# Editing a nanobody against a Streptomyces anti-sigma factor

The target is an anti-sigma factor from Streptomyces, or possibly one domain of it: MTEKNAQADAQSHVQHPTDEIRFVATGALPWEDVGPGVTVRTLPATPHNEAWIVRWAPGARWPGVDIHGGEERYYVLSGSLVDEGRLHREGDYVVLDKGTSHSPYSDTGATLLVTSTLV

The starting nanobody, numbered sequentially along its chain: QVQLVESGGGLVQAGGSLRLSCAASGRTFSLGSMGWFRQAPGKERESVAAINLIDGSTHYADSVKGRFTISRDNSKNTVYLQMNSLKPEDTAVYYCAADRFPLATSERTFRYWGQGTQVTVSS

Here is the predicted structure of the unmutated complex.
């Protein structure tokens, strides 16, 4: 058992076994900078998964290479993102295997749901 | 998973120096940033310094600028906090933190945390 659960447990004060369901109003979460023109809302993590809402400002480009420590998936909630030469638009879903790397950018801006599996 | 272990804390006279170290292990190749936070008794934990592991740029709290320096070794698995001209108000538990995102600076963004090391500055 890893200590990652301590961070999740600190954000959800479990009173009973049935309190292990966590409800998140994502619109109330703060935006925080994570790259040039890239901000996130950090969603609660579990021992096996982490997740974010990721917002790309128009013209934002990841500086260098983003390398994935686990399997990553994203869904385009709005806008568009160019990733490895392909344009992804609202409704598109991308699976990135563990150990892959990419240098995405958005001309138009984009908002994504991103999840990462911790193995 | 990434594990962080701090070392180098201790008791020092005002005006003195300490160097803290934080060793990262596990899936460290996915890290984009590391930093130092501190928490004095009865206070909220606050950012002290951070380093972008991609481009090497650094950020410091105003209260430590010119006195503290964050740096990293060639492997990017270890970061240091050189603390010079220490003051009694620098007394705190110092925590190492790390995240995949290179511009992470806030406590809410950092994913991985060490156990902390005590720094006590006597007058």
């Amino acid at each position: 058992m890893t200590e990652k659960n301590a961070q999740a447990d600190a954000q959800s004060h479990v009173q009973h076994p049935t309190d292990e369901i966590r409800f998140v109003a994502t619109g109330a979460l703060p935006w925080e900078d994570v790259g040039p023109g890239v901000t996130v809302r950090t969603l609660p993590a579990t021992p096996h998964n982490e997740a974010w809402i990721v917002r790309w400002a128009p013209g934002a480009r990841w500086p260098g290479v983003d390398i994935h420590g686990g399997e990553e998936r994203y869904y385009v909630l709005s806008g568009s993102l160019v990733d490895e030469g392909r344009l992804h638009r609202e409704g598109d879903y991308v699976v990135l295997d563990k150990g892959t790397s990419h240098s995405p950018y958005s001309d138009t801006g984009a908002t994504l749901l991103v999840t990462s599996t911790l193995v | 998973q990434v594990q962080l272990v701090e070392s180098g804390g201790g008791l020092v006279q005002a005006g003195g120096s300490l160097r803290l170290s934080c060793a990262a292990s596990g899936r460290t190749f996915s890290l984009g940033s590391m930093g130092w936070f501190r928490q004095a008794p009865g206070k909220e934990r606050e950012s002290v310094a951070a380093i972008n592991l991609i481009d090497g740029s650094t950020h410091y709290a105003d209260s430590v600028k010119g006195r503290f320096t964050i740096s990293r070794d060639n492997s990017k698995n270890t970061v240091y906090l050189q603390m010079n001209s220490l003051k009694p108000e620098d007394t705190a538990v110092y925590y190492c933190a790390a995240d995949r995102f290179p511009l992470a600076t806030s406590e809410r963004t950092f994913r991985y945390w060490g156990q902390g090391t005590q720094v006590t500055v006597s007058s």

Every structure and outcome here is a computed prediction, with nothing measured at the bench.

## 1. R108D

The first mutant reverses the charge of Arg108 in the binder's CDR3 loop. The starting design, our first incumbent, has no reliable placement on the target, so its contacts are unknown. Predicted affinity decreases. The mutant cannot be placed either, leaving the loss unexplained.

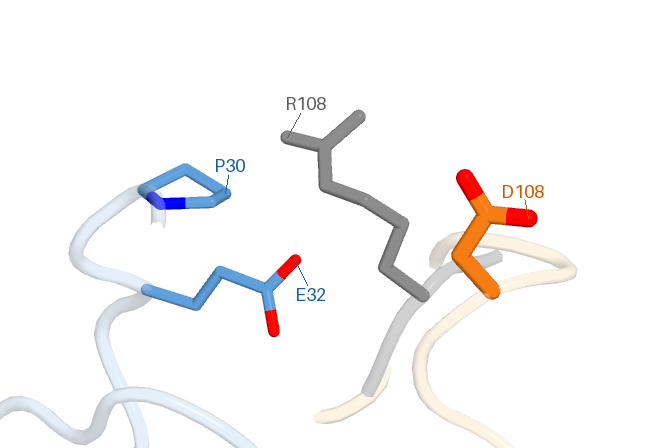
R108D near target Pro30 and Glu32, with the old side chain gray, the new one orange and target residues blue. Dashes in these pictures mark polar contacts in a single prediction; a bond that most other predictions lack is treated as absent in the text.

## 2. R100H

Arg100, another CDR3 residue without known partners, becomes a shorter, mostly neutral histidine. In its presence, modelled binding appears diminished. No dependable pose emerges, though length or charge may matter here.

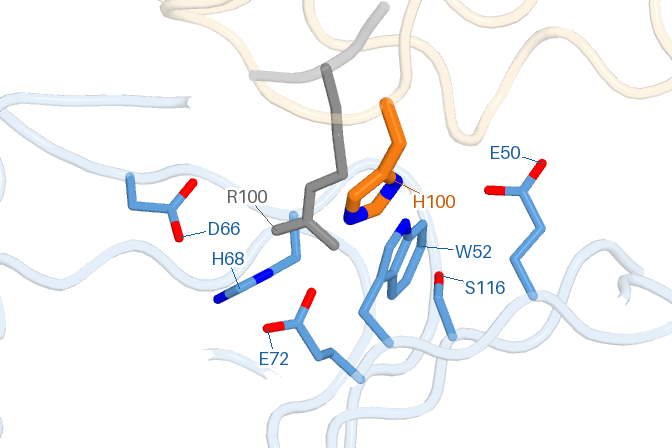
R100H with target Trp52, Asp66 and Glu72.

## 3. R100K, L103Y, R111H

Two CDR3 arginines become lysine and histidine, and Leu103 becomes tyrosine. None has established contacts. With these in place, the target is predicted to be engaged worse than by the incumbent. The pose stays uncertain, and no single edit can be blamed.

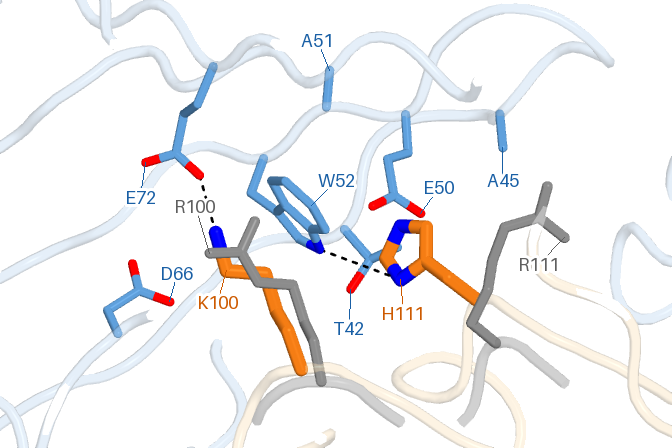
R111H and R100K with target Glu50, Trp52, Asp66 and Glu72.

## 4. L103Y, T109L, Y112F

At three CDR3 positions with unknown contacts, Leu103 turns aromatic, Thr109 turns hydrophobic and Tyr112 loses its hydroxyl. This sequence is predicted to bind more tightly and becomes the incumbent.

A definite pose now appears. Binder Tyr103 lies against target Val34, Gly35, Pro36 and Pro63, while binder Leu109 meets target Glu32 and Val34. The new Phe112 makes no consistent contact. Covering this largely nonpolar patch plausibly helps, although the edits share the credit.

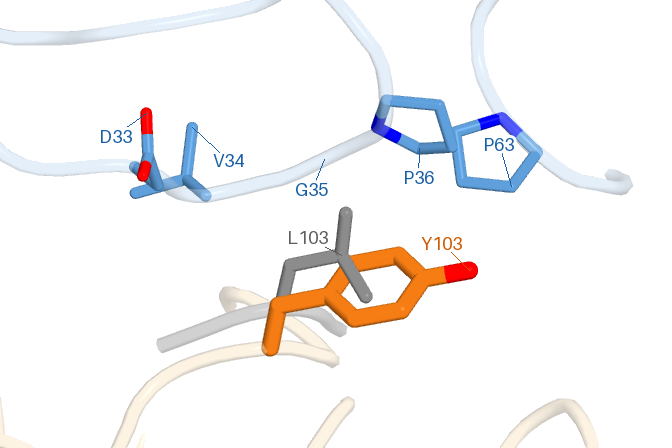
L103Y with target Val34, Gly35, Pro36 and Pro63.

## 5. R27Y, F101Y, Y103L

Tyrosines replace CDR1's Arg27, which touches target Gly69 and Leu118, and CDR3's Phe101, which sits among target Val34, Val40, Trp52 and Trp62. Binder Tyr103, on the patch around target Pro36, reverts to leucine. Computed affinity falls relative to the incumbent. The pose becomes uncertain, perhaps because two hydrophobic contacts are disturbed at once.

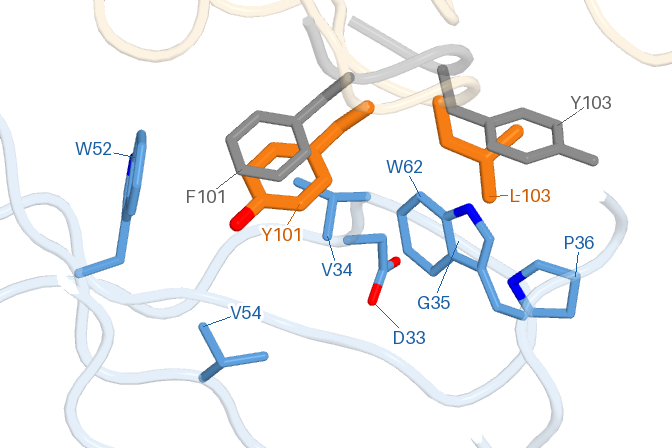
F101Y and Y103L with target Val34, Pro36, Trp52 and Trp62.

## 6. R27K, F29Y, R111A

Binder Arg27, against target Gly69 and Leu118, becomes lysine. Nearby Phe29, against target Ile67 and Gly69, becomes tyrosine. CDR3's Arg111, salt-bridged to target Glu50, becomes alanine. Predicted binding appears essentially unaffected, and the incumbent stays.

Lys27 hydrogen-bonds to the backbone of target Val119 but sits near the target's like-charged Lys98. Binder Tyr29 keeps the same partners, Ala111 only grazes target Glu50, and binder Tyr103 leaves target Pro63. The salt bridge seems dispensable, unless the other edits compensate.

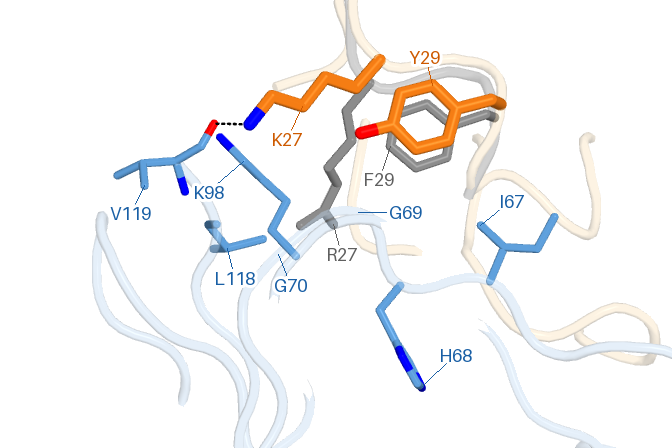
R27K and F29Y with target Ile67, Gly69, Lys98 and Val119.

## 7. R108K

Binder Arg108, salt-bridged to target Glu32, becomes lysine. With this edit, modelled engagement is worse than the incumbent's. No clear pose survives, suggesting that charge alone cannot replace arginine's reach and hydrogen bonding.

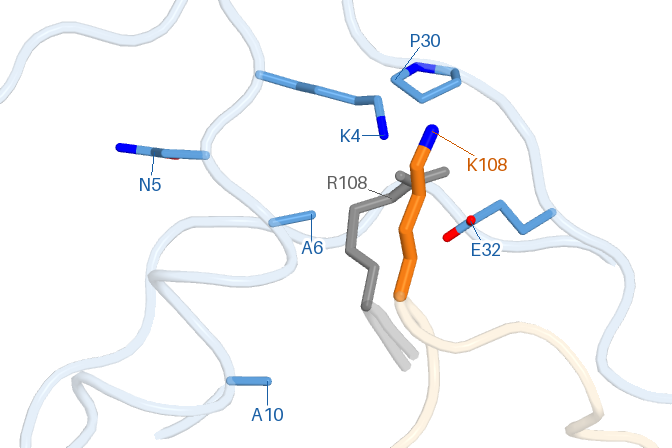
R108K with target Pro30 and Glu32.

## 8. F101Q

Glutamine replaces binder Phe101 amid target Val34, Val40, Trp52 and Trp62. The sequence is expected to bind far more loosely. Its placement is unreliable, probably because a polar amide fills this greasy pocket poorly.

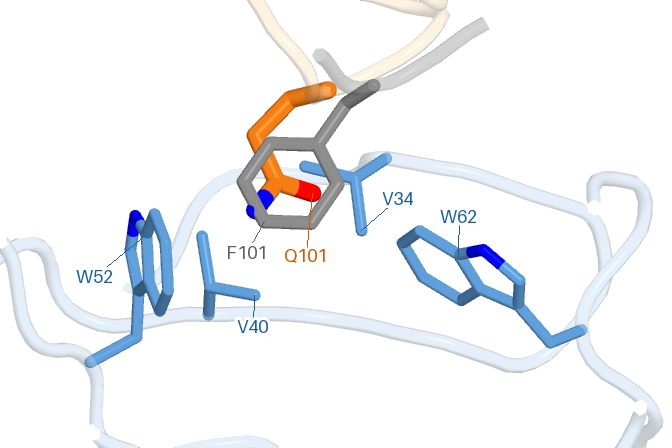
F101Q with target Val34, Val40, Trp52 and Trp62.

## 9. S30F, F101Y, P102L

CDR1's Ser30, which brushes target Ile67 and Gly69, becomes phenylalanine. In CDR3, pocket-filling Phe101 gains a hydroxyl, and Pro102, resting on target Trp62, becomes leucine. Predicted affinity drops sharply, and no pose can be trusted. Crowding or lost loop rigidity could contribute, but the edits cannot be separated.

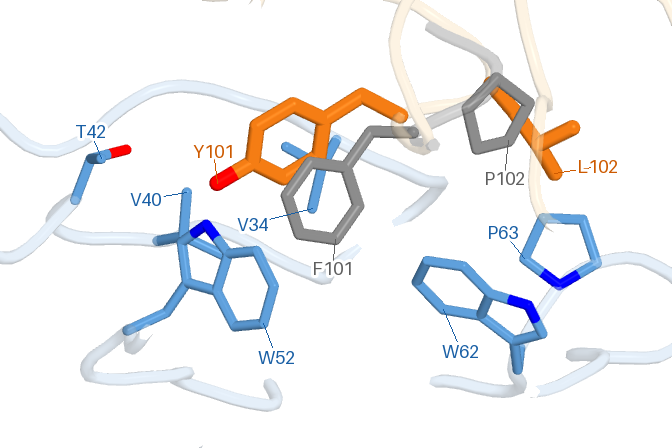
F101Y and P102L laid onto the incumbent's pose, with target Val34, Trp52 and Trp62.

## 10. R111W

Tryptophan replaces binder Arg111, the partner of target Glu50. In its presence, computed binding appears greatly diminished, with no settled pose. Since alanine is tolerated in mutant 6, albeit alongside other edits, bulk is a likelier cause than lost charge.

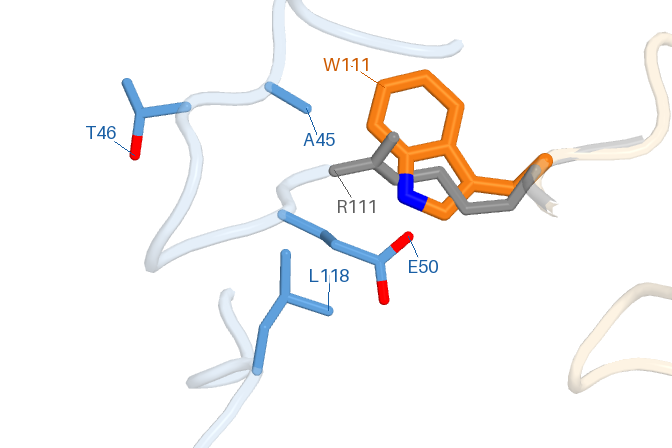
R111W laid onto the incumbent's pose, with target Ala45, Glu50 and Leu118.

## 11. S30I, Y103F, R108T

Binder Ser30, skimming target Ile67 and Gly69, becomes isoleucine. CDR3's Tyr103, lying along target Val34 to Pro36, loses its hydroxyl, and binder Arg108, paired with target Glu32, becomes threonine. The target is predicted to be engaged less well than by the incumbent. The new contacts are uncertain, though losing the arginine is a plausible cause given mutant 7.

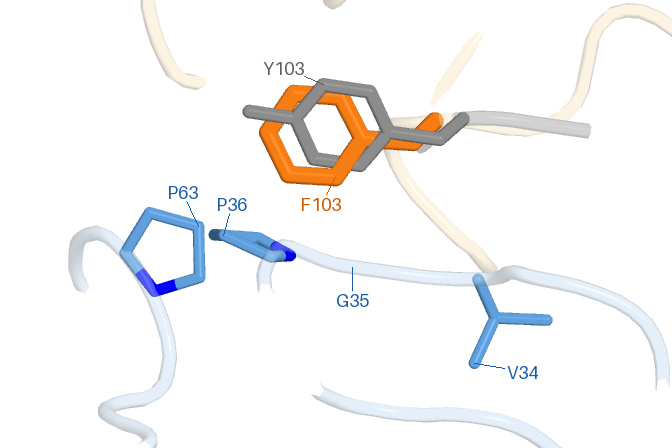
Y103F with target Val34, Gly35, Pro36 and Pro63.

## 12. R100L

Leucine replaces binder Arg100, which leans on target Trp52 and forms salt bridges with target Asp66 and Glu72. This sequence is modelled as binding more loosely and lacks a firm pose. Leucine might suit the tryptophan, but offers the acids nothing.

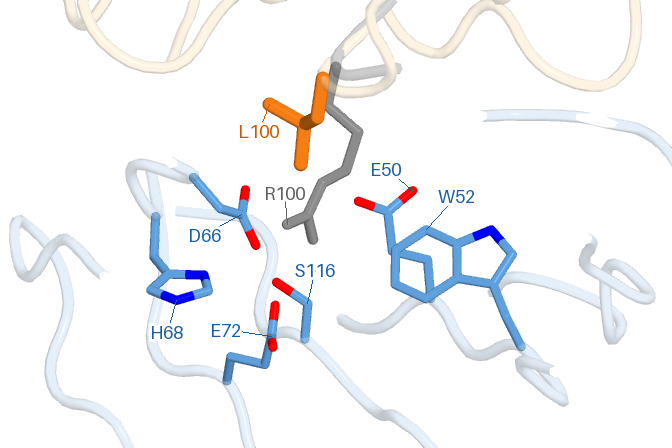
R100L with target Trp52, Asp66 and Glu72.

## 13. I54G, R100K, R108M

CDR2's Ile54, just reaching target Pro63, becomes glycine. Lysine replaces binder Arg100 at target Trp52, Asp66 and Glu72, and methionine replaces binder Arg108 at target Glu32. Expected affinity falls far below the incumbent's, and the placement is unresolved. Replacing either arginine alone hurts in earlier mutants, so the losses may add up.

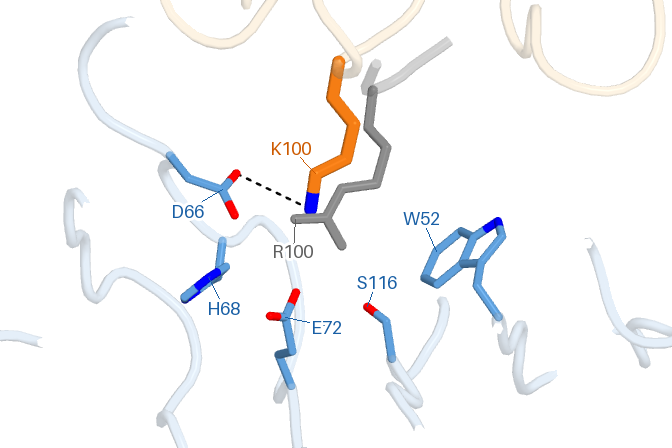
R100K with target Trp52, Asp66 and Glu72.

## 14. F29D

Binder Phe29, against target Ile67 and Gly69, becomes a small, acidic aspartate. With this edit, predicted binding appears enhanced, and the mutant becomes the incumbent.

Asp29 only grazes target Ile67, and binder Arg27 comes off target Leu118, so the contacts do not explain the gain. This position may simply suit a side chain that is comfortable in water.

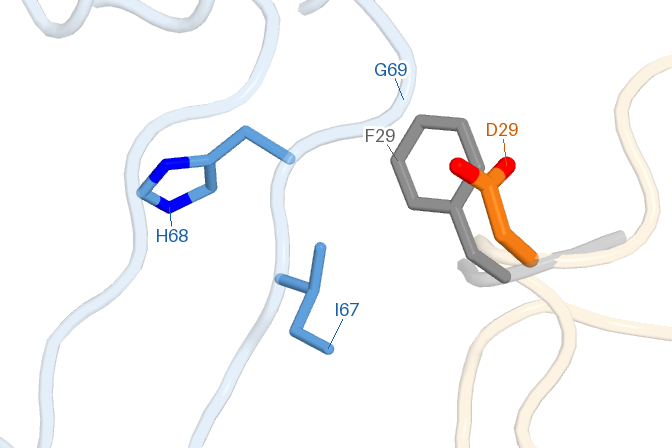
F29D with target Ile67, His68 and Gly69.

## 15. S30P

Proline replaces binder Ser30, in light contact with target Ile67 and Gly69. With it in place, modelled engagement is worse than the incumbent's.

Pro30 keeps those light contacts, but the pose shifts. Binder Asp29 settles on target Gly69, while binder Arg27 loses its packing and backbone hydrogen bond there and moves away from target Lys98. Proline's restricted backbone may reshape CDR1 unfavorably.

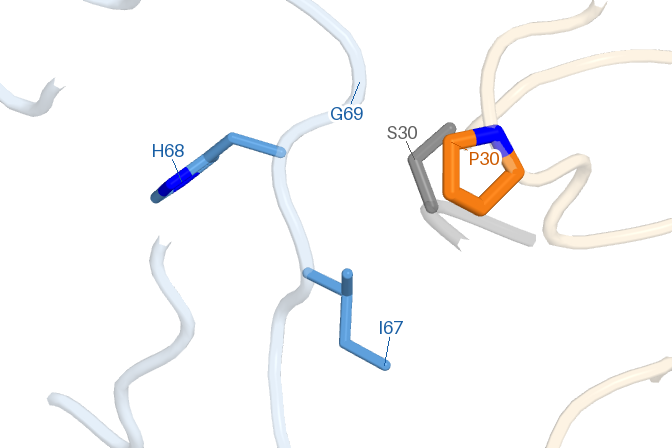
S30P with target Ile67, His68 and Gly69.

## 16. F101V

Binder Phe101, among the target's valines and tryptophans, becomes valine, which is also hydrophobic. The sequence is predicted to bind far more loosely, without a dependable pose. Together with F101Q, this suggests that the pocket needs the ring's size and shape as well as its greasiness.

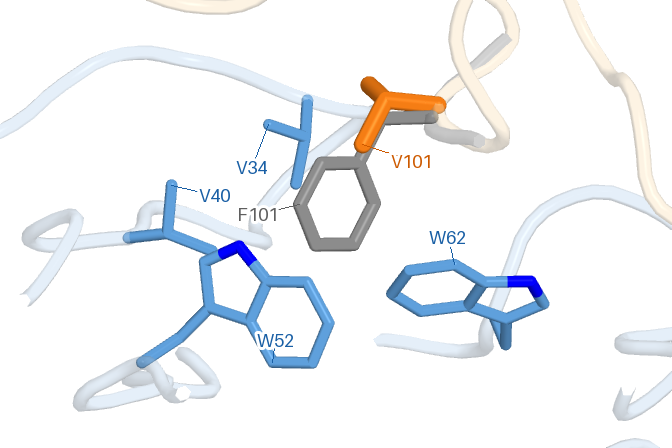
F101V with target Val34, Val40, Trp52 and Trp62.

## 17. D99G

CDR3's Asp99, which has no consistent target contact, becomes glycine. Computed affinity rises greatly, making this mutant the incumbent.

Gly99 makes no lasting contact either, but others change. Binder Tyr103 gains packing against target Asp33 and a backbone-to-backbone hydrogen bond with target Val34. Binder Asp29 closes onto target Ile67, while binder Arg108 leaves target Pro30. Glycine may let the loop seat better, and removing a negative charge may help against this acidic site.

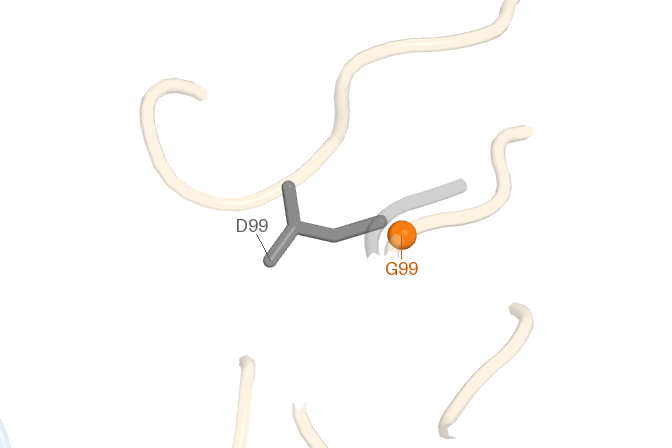
D99G, with no target residue close enough to draw.

## 18. L109G

Glycine replaces binder Leu109, which rests on target Glu32 and Val34. In its presence, predicted binding appears much diminished.

Gly109 scarcely reaches target Glu32, and the pose moves. Binder Tyr103 trades target Asp33 for Pro63, binder Arg108 trades target Thr42 for Pro30, and binder Asp29 loses its packing on target Ile67. The leucine probably braces the wider interface.

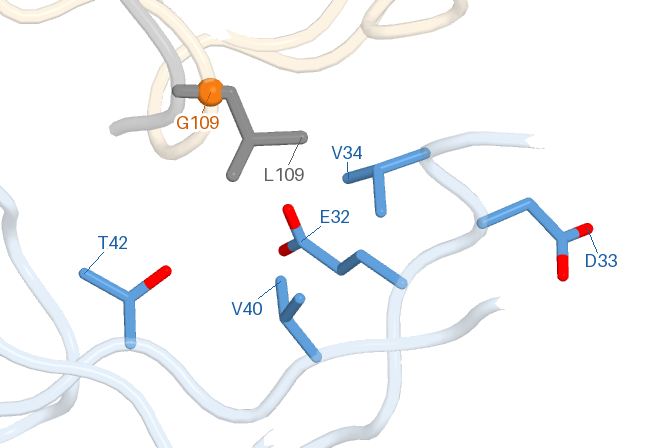
L109G with target Glu32, Val34 and Thr42.

## What this target wants from a binder

The best design is mutant 17, which carries F29D, D99G, L103Y, T109L and Y112F. It has a confidently modelled interface and is predicted to bind far better than the start.

Its sequence: QVQLVESGGGLVQAGGSLRLSCAASGRTDSLGSMGWFRQAPGKERESVAAINLIDGSTHYADSVKGRFTISRDNSKNTVYLQMNSLKPEDTAVYYCAAGRFPYATSERLFRFWGQGTQVTVSS

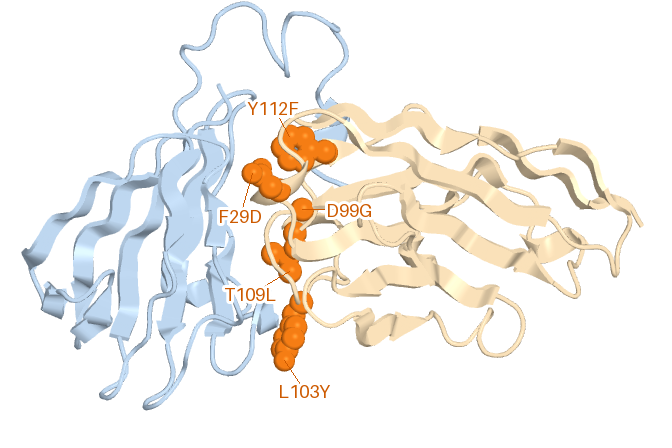
The final complex, with the target pale blue, the binder pale orange and side chains that differ from the start as orange spheres.

The predictions favor an interface carried by CDR3, with a hydrophobic center. Binder Phe101 fills the pocket of target Val34, Val40, Trp52 and Trp62, with binder Pro102 alongside. Leucine at binder position 109 covers target Glu32 and Val34. Tyrosine at 103 follows target Asp33 through Pro36, although no mutant tests it alone.

Around that center, the predictions favor arginines facing acids: binder Arg100 at target Asp66 and Glu72, and binder Arg108 at target Glu32. They also prefer glycine at binder position 99 and aspartate at 29, where little or no direct contact is involved.

The binder edits they disfavor are a polar or smaller residue at 101, removal of the side chain at 109, tryptophan at 111, proline at 30, and replacement of either key arginine, even by lysine at 108.